Nanobody design against an antibiotic biosynthesis monooxygenase

A phenylalanine on one of the target's helices marks this site, with a valine and an aspartate about a turn away. The target is an antibiotic biosynthesis monooxygenase from Pseudomonadota, possibly a single domain of it, and the binder is a nanobody (VHH). All structures here are computed models of the pair, and every binding outcome is a prediction drawn from them, not a measurement.

Target sequence: MIHAHPGRQEDAFQAIQEVVHYVARTKPGFLWSNLAKSTDGKTVVNIEAISGAGKVDEFFSDPVFVEKFRKLDAVSTSEFHTYQVDDLVLPGLPAA

Starting nanobody: QVQLQESGGGLVQAGGSLRLSCAGSGRDSSIYWMAWFRQAPGKEREFVSSIIFATNKPVYRDSVKGRFTIARDNAANAVYLQMNSLKPEDTAVYYCAAIRDGRLHLYWGQGTQVTVSS

Predicted structure:
Amino acid sequence: MIHAHPGRQEDAFQAIQEVVHYVARTKPGFLWSNLAKSTDGKTVVNIEAISGAGKVDEFFSDPVFVEKFRKLDAVSTSEFHTYQVDDLVLPGLPAA
Amino acid sequence: QVQLQESGGGLVQAGGSLRLSCAGSGRDSSIYWMAWFRQAPGKEREFVSSIIFATNKPVYRDSVKGRFTIARDNAANAVYLQMNSLKPEDTAVYYCAAIRDGRLHLYWGQGTQVTVSS
């Protein structure tokens, strides 16, 4: 969850978009990401699916990642959580 | 919150040496990563060096490899940057930065001026 500074939602979105595109190009284990802006103009979410491999040491040992993260942090405050996916609910699927 | 204090900046002739120090406020032992950035007049702030506290793994910008050494103080929340063979192009304000465990946020020091004269 990314809390943009007042009036900075678009800047925060572009900054996280650059981070995620760089990670998608260069880091193993990236599967996909959904990037979304809140309709109230205040937040951006990055919901990212990974297959096991990413290490925090590898990301912060990469000066390009660090520079892109610095730009995100200049316009926002970020929260980070890791989740296990327990269910997927889709509309119109027949009960099993 | 993490508060960072830089020290050790100054004026030095080309070829000389300086040691910068950065100390975190001593009540937060959860620092995970510390780094040095620098900013020359009219330029963007740029990465210089970093260290991950768990592994003591250093990283350097290519232009300072072999000249600069980052090391963690054994007293935990402190690092220093040994800068040798200084060049006029190293002239900048040097900023210490840190990330603590559990939060993706860069905490910044106020910076220390390094001036290398020919």

Numbering runs sequentially along each chain and follows no antibody scheme. At the start, the binder's CDR1 and CDR2 lie against the target's helical stretch from Val56 to Val66. CDR3 reaches from target Phe60 across to Phe69, Arg70 and Asp73, and framework residues add contacts around Pro63, Glu67 and Arg70. Each trial alters the parent, meaning the best design so far, and is compared with it.

Trial 1. Binder Arg103 to Asn changes a CDR3 residue that only grazes Thr77, on a target strand. The read on this replacement is a probable loss in affinity, and the parent stays. The variant has no reliable modelled pose, and so faint an original contact does not explain the loss.

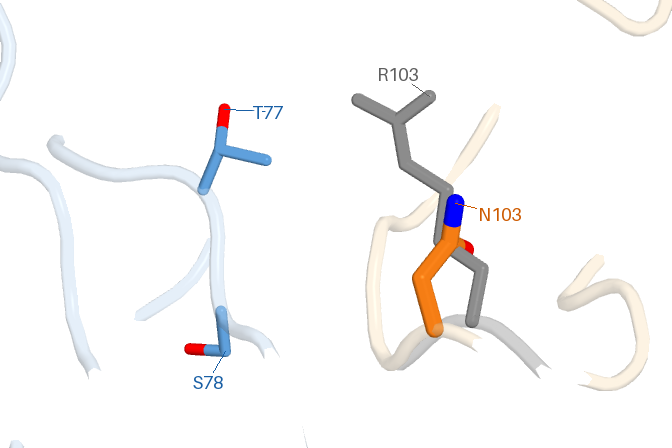
Arg103 to Asn near target Thr77 and Ser78, with the old side chain in gray, the new one in orange and target residues in blue. These views use one predicted model apiece and draw its polar contacts as dashes; the text goes by what most predictions agree on, which may be fewer bonds.

Trial 2. Binder Trp33 to Met alters a CDR1 residue that rests on target Phe60 and Val66 and hydrogen-bonds to the Phe60 backbone. Predicted binding under this replacement is improved, and the variant becomes the parent. Met33 keeps only the packing on Phe60, and binder Leu106 stops packing on target Asp73. Fewer contacts do not readily explain a gain, but tryptophan may be too bulky to sit comfortably here.

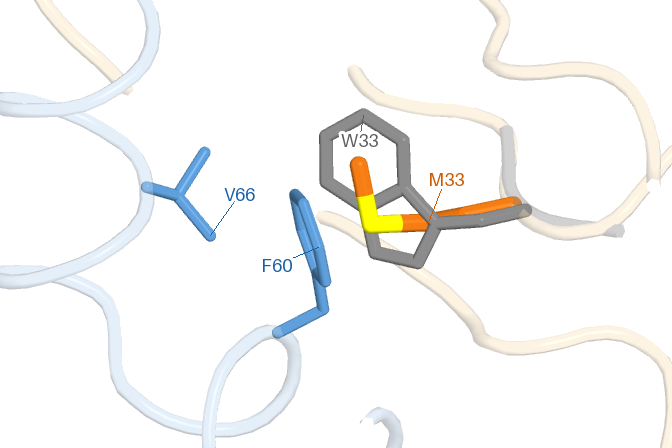
Trp33 to Met beside target Phe60 and Val66.

Trial 3. Binder Tyr32 to Phe removes the hydroxyl from a CDR1 residue that lies on target Val56, Asp57 and Phe60 and hydrogen-bonds to the side chain and backbone of Asp57. With this replacement, predicted binding is comparable, so Tyr32 stays. Phe32 retains the packing without the hydrogen bonds, which suggests that the ring does most of the work.

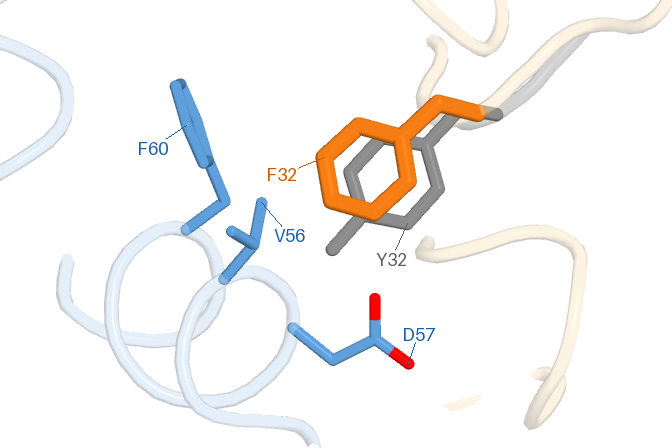
Tyr32 to Phe with target Val56, Asp57 and Phe60.

Trial 4. Binder Met33 to Phe puts a ring back in CDR1, where the methionine touches target Phe60. The prediction is probably no real difference in affinity, and the parent keeps Met33. Phe33 contacts Val66 as well as Phe60. Either hydrophobic side chain seems to serve, and both are smaller than the original tryptophan.

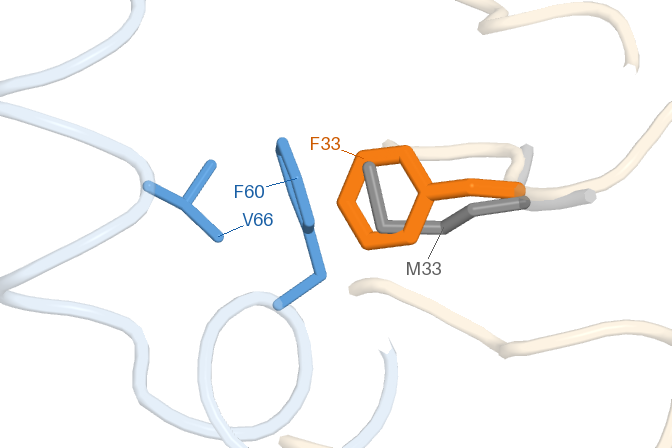
Met33 to Phe against target Phe60 and Val66.

Trial 5. Binder Ala54 to Ser adds a hydroxyl at a CDR2 position with no consistent target contact. Modelled binding is improved, and Ser54 is carried forward. The serine just brushes target Asp57. A small polar group may suit the surroundings of a carboxylate, though the contact is too light to account firmly for the gain.

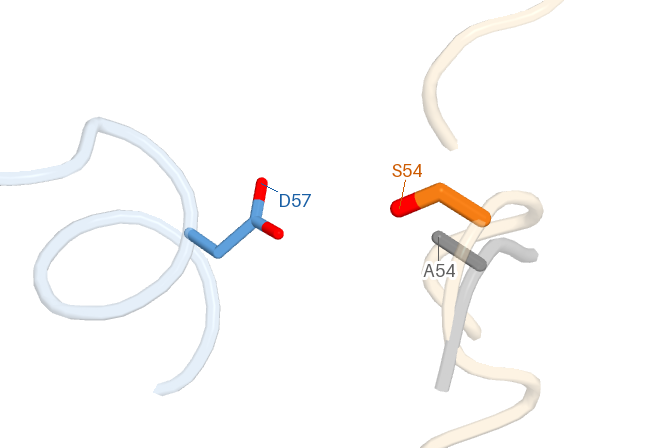
Ala54 to Ser near target Asp57.

Trial 6. Binder Thr55 to Ile changes the next CDR2 residue, which makes only glancing contact with target Asp57. If this replacement is made, binding is expected to be better, and Ile55 joins the parent. The isoleucine packs against Asp57. Its extra length probably closes a gap that threonine leaves open, since even a charged residue offers carbon atoms to pack against.

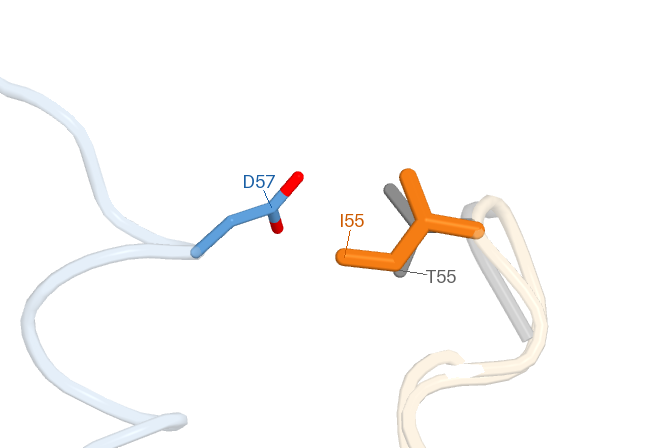
Thr55 to Ile beside target Asp57.

Trial 7. Binder Leu104 to Trp enlarges a CDR3 residue set among target Phe60, Phe69 and Phe80. The models point to no real change in affinity, and Leu104 stays. Trp104 keeps those contacts and also reaches Val56. The aromatic patch apparently has room for a larger group, but leucine may already cover the part that matters.

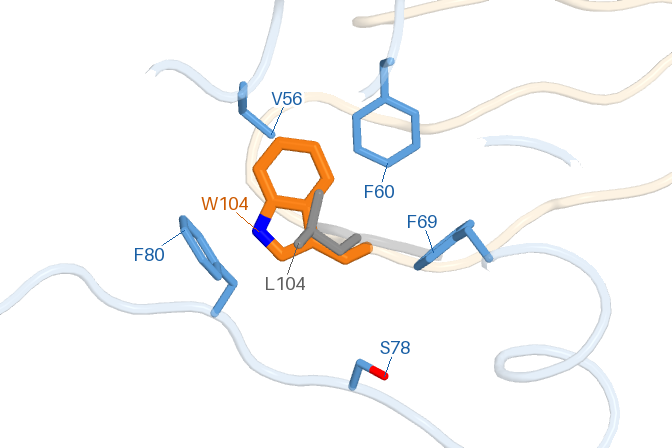
Leu104 to Trp among target Val56, Phe60, Phe69, Ser78 and Phe80.

Trial 8. Binder Ile99 to Thr makes a CDR3 residue that leans on target Phe60 smaller and more polar. Predicted binding is severely impaired, and the parent is unchanged. No dependable pose emerges. Threonine is branched like isoleucine, so the likely cost is lost hydrophobic bulk and a hydroxyl placed against a nonpolar surface.

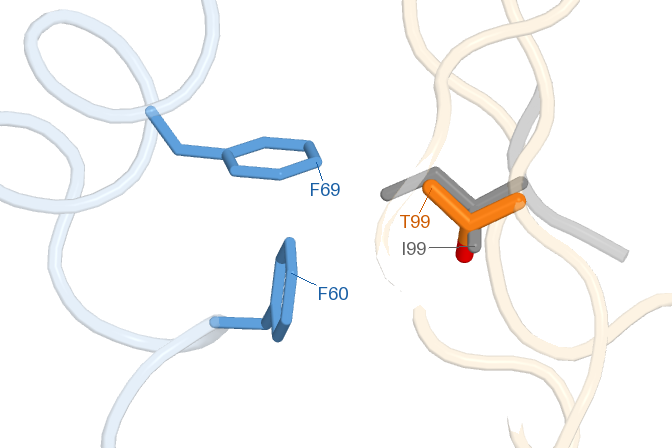
Ile99 to Thr with target Phe60 and Phe69.

Trial 9. Binder His105 to Gly removes a CDR3 side chain from a position that packs on target Asp73 and hydrogen-bonds to it. With this replacement, binding is expected to be poorer, so His105 stays. Gly105 only skims Phe69 and Asp73. The loss probably reflects the missing partner for the aspartate, and glycine may also loosen the loop.

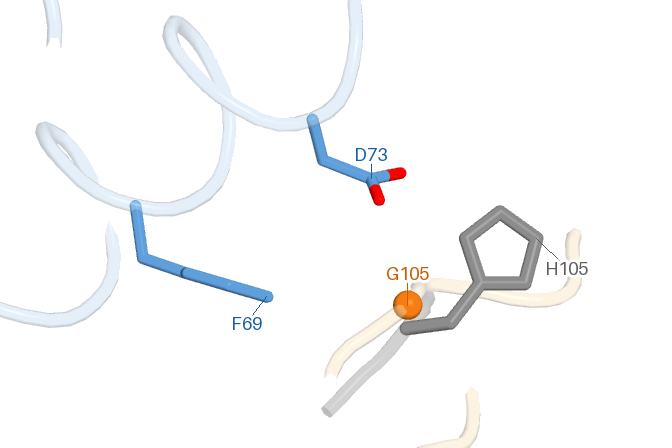
His105 to Gly near target Phe69 and Asp73.

Trial 10. Binder Tyr32 to His and Ile52 to Ala are made together. Tyr32 in CDR1 covers target Val56, Asp57 and Phe60 and hydrogen-bonds to Asp57, while Ile52 in CDR2 touches Asp57 and Phe60. The read on the pair is a probable large loss in affinity, and neither is kept. The modelled placement is uncertain. Both replacements reduce hydrophobic cover around Phe60, a plausible cause, but their effects cannot be separated.

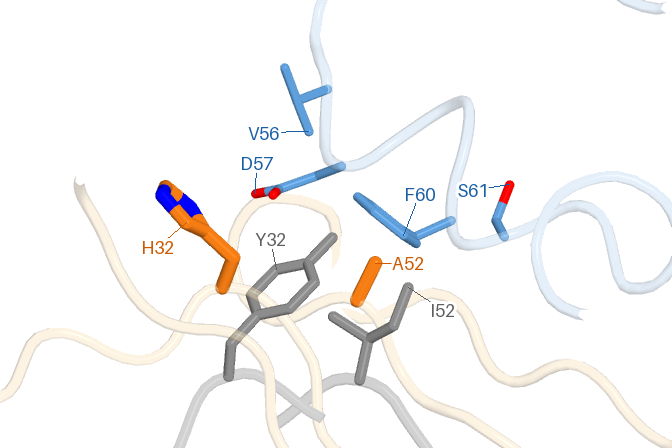
Tyr32 to His and Ile52 to Ala with target Val56, Asp57, Phe60 and Ser61.

Trial 11. Binder Tyr32 to Met puts a flexible chain in place of the ring that contacts target Val56, Asp57 and Phe60 and hydrogen-bonds to Asp57. Computed binding is greatly impaired, and Tyr32 stays. Met32 still touches Asp57 and Phe60 but loses Val56 and the hydrogen bonds. Binder Ile52 and Ile55 come away from Asp57, and the salt bridge from binder Glu44 to target Lys71 breaks. New contacts from binder Ser54, hydrogen-bonded to Asp57, and Leu104, on Val56, do not compensate. Since phenylalanine is tolerated here, the missing ring is the likelier cause.

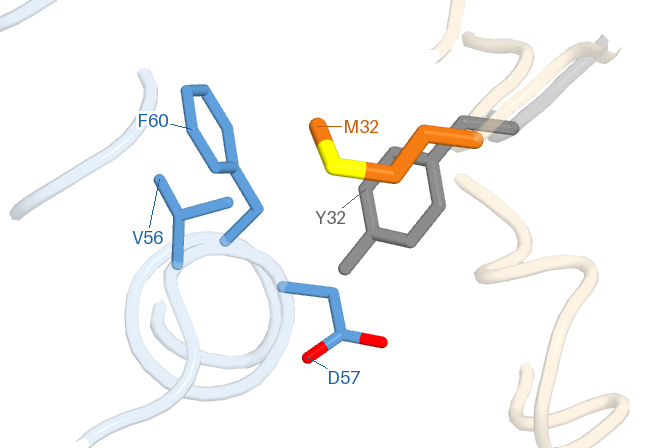
Tyr32 to Met against target Val56, Asp57 and Phe60.

Trial 12. Binder Ser29 to Leu and Met33 to Phe are combined in CDR1, where Ser29 has no lasting target contact and Met33 rests on target Phe60. With both made, predicted binding is better, and both pass into the parent. Leu29 stays clear of the target, Phe33 adds Val66, and framework Phe47 gains packing on target Glu67. Phe33 alone made little difference on an earlier parent, so Leu29 or the combination may help, perhaps by shaping the loop. The contacts do not settle which.

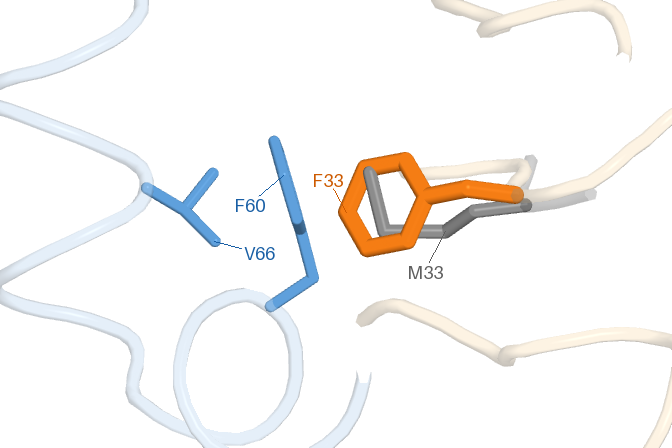
Met33 to Phe with target Phe60 and Val66.

Trial 13. Binder His105 to Tyr places a longer aromatic side chain at the CDR3 position that touches and hydrogen-bonds to target Asp73. The prediction is a steep drop in affinity, and His105 stays. Tyr105 leaves Asp73 and lies on Thr77. Binder Arg45 and Leu106 gain packing on target Arg70 and Asp73 respectively, while Phe47 loses its packing on Glu67. As with glycine, the bond to Asp73 is gone, suggesting that histidine's length and polar ring suit that partner.

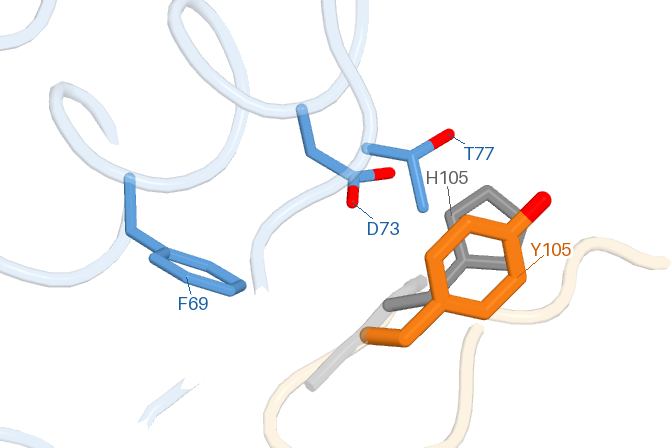
His105 to Tyr with target Phe69, Asp73 and Thr77.

Trial 14. Binder Leu106 to Ile moves the branch point of a CDR3 residue that packs on target Phe69 and Arg70 and hydrogen-bonds through its backbone to Asp73. Predicted binding is sharply impaired, and Leu106 stays. The models give no trustworthy pose. Branching next to the backbone may disturb the packing or the main-chain shape needed to meet Asp73.

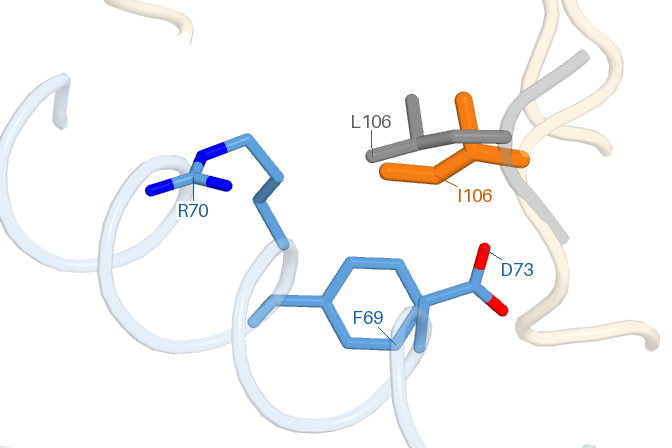
Leu106 to Ile beside target Phe69, Arg70 and Asp73.

Trial 15. Binder Ile55 to Pro and His105 to Tyr alter the CDR2 contact with target Asp57 and the CDR3 residue hydrogen-bonded to target Asp73. If both are made, binding is expected to be much poorer, and the parent stands. No convincing pose is found. Tyr105 alone causes a large predicted loss on this same parent, so the result says little about proline.

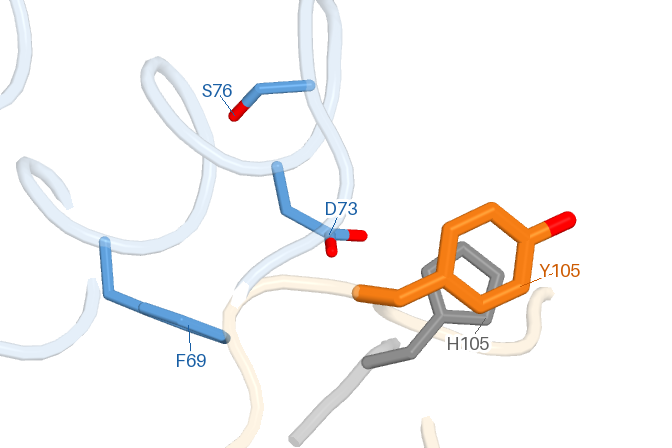
His105 to Tyr with target Phe69, Asp73 and Ser76, with the variant laid onto the parent's pose.

Trial 16. Binder Ser30 to Val and Leu106 to Phe are paired. Ser30 in CDR1 has no stable target contact, while Leu106 lies on target Phe69 and Arg70 with its backbone bonded to Asp73. The read is probably no real difference in affinity, and neither is adopted. Val30 stays off the target. Phe106 keeps the leucine's contacts and adds packing on Asp73, and binder Tyr32 gains a hydrogen bond to the target's Val56 backbone. Like leucine, phenylalanine is unbranched next to the backbone, which may be why it fits, though it is not tested alone.

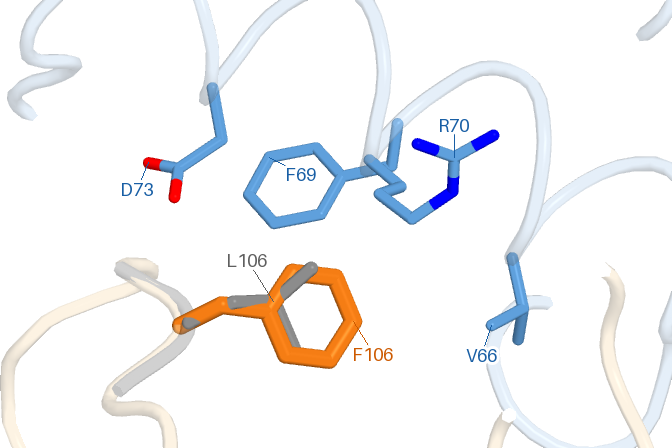
Leu106 to Phe among target Val66, Phe69, Arg70 and Asp73.

The best design comes from trial 12 and differs from the start by Ser29 to Leu, Trp33 to Phe, Ala54 to Ser and Thr55 to Ile. It is predicted to bind far better than the starting nanobody, with moderate confidence in the modelled interface.

Final nanobody: QVQLQESGGGLVQAGGSLRLSCAGSGRDLSIYFMAWFRQAPGKEREFVSSIIFSINKPVYRDSVKGRFTIARDNAANAVYLQMNSLKPEDTAVYYCAAIRDGRLHLYWGQGTQVTVSS

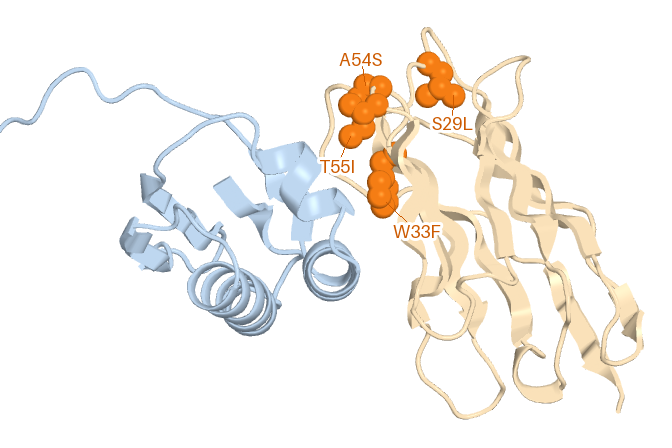
The whole final complex, with the target in pale blue, the binder in pale orange and the side chains that differ from the start as orange spheres.

The predictions favor a hydrophobic collar around target Phe60: tyrosine or phenylalanine at binder position 32, phenylalanine or methionine at 33, isoleucine at 99, and leucine or tryptophan at 104. Beside target Asp57 they favor serine at binder position 54 and isoleucine at 55, next to the retained Ile52. At target Asp73 they favor binder His105, followed by leucine, or possibly phenylalanine, at 106 to cover target Phe69 and Arg70. Framework contacts with the target's Pro63 to Lys71 stretch complete the interface but are not varied. The models argue against methionine at binder position 32, tryptophan at 33, threonine at 99, asparagine in place of Arg103, glycine or tyrosine at 105, isoleucine at 106, and His32 combined with Ala52.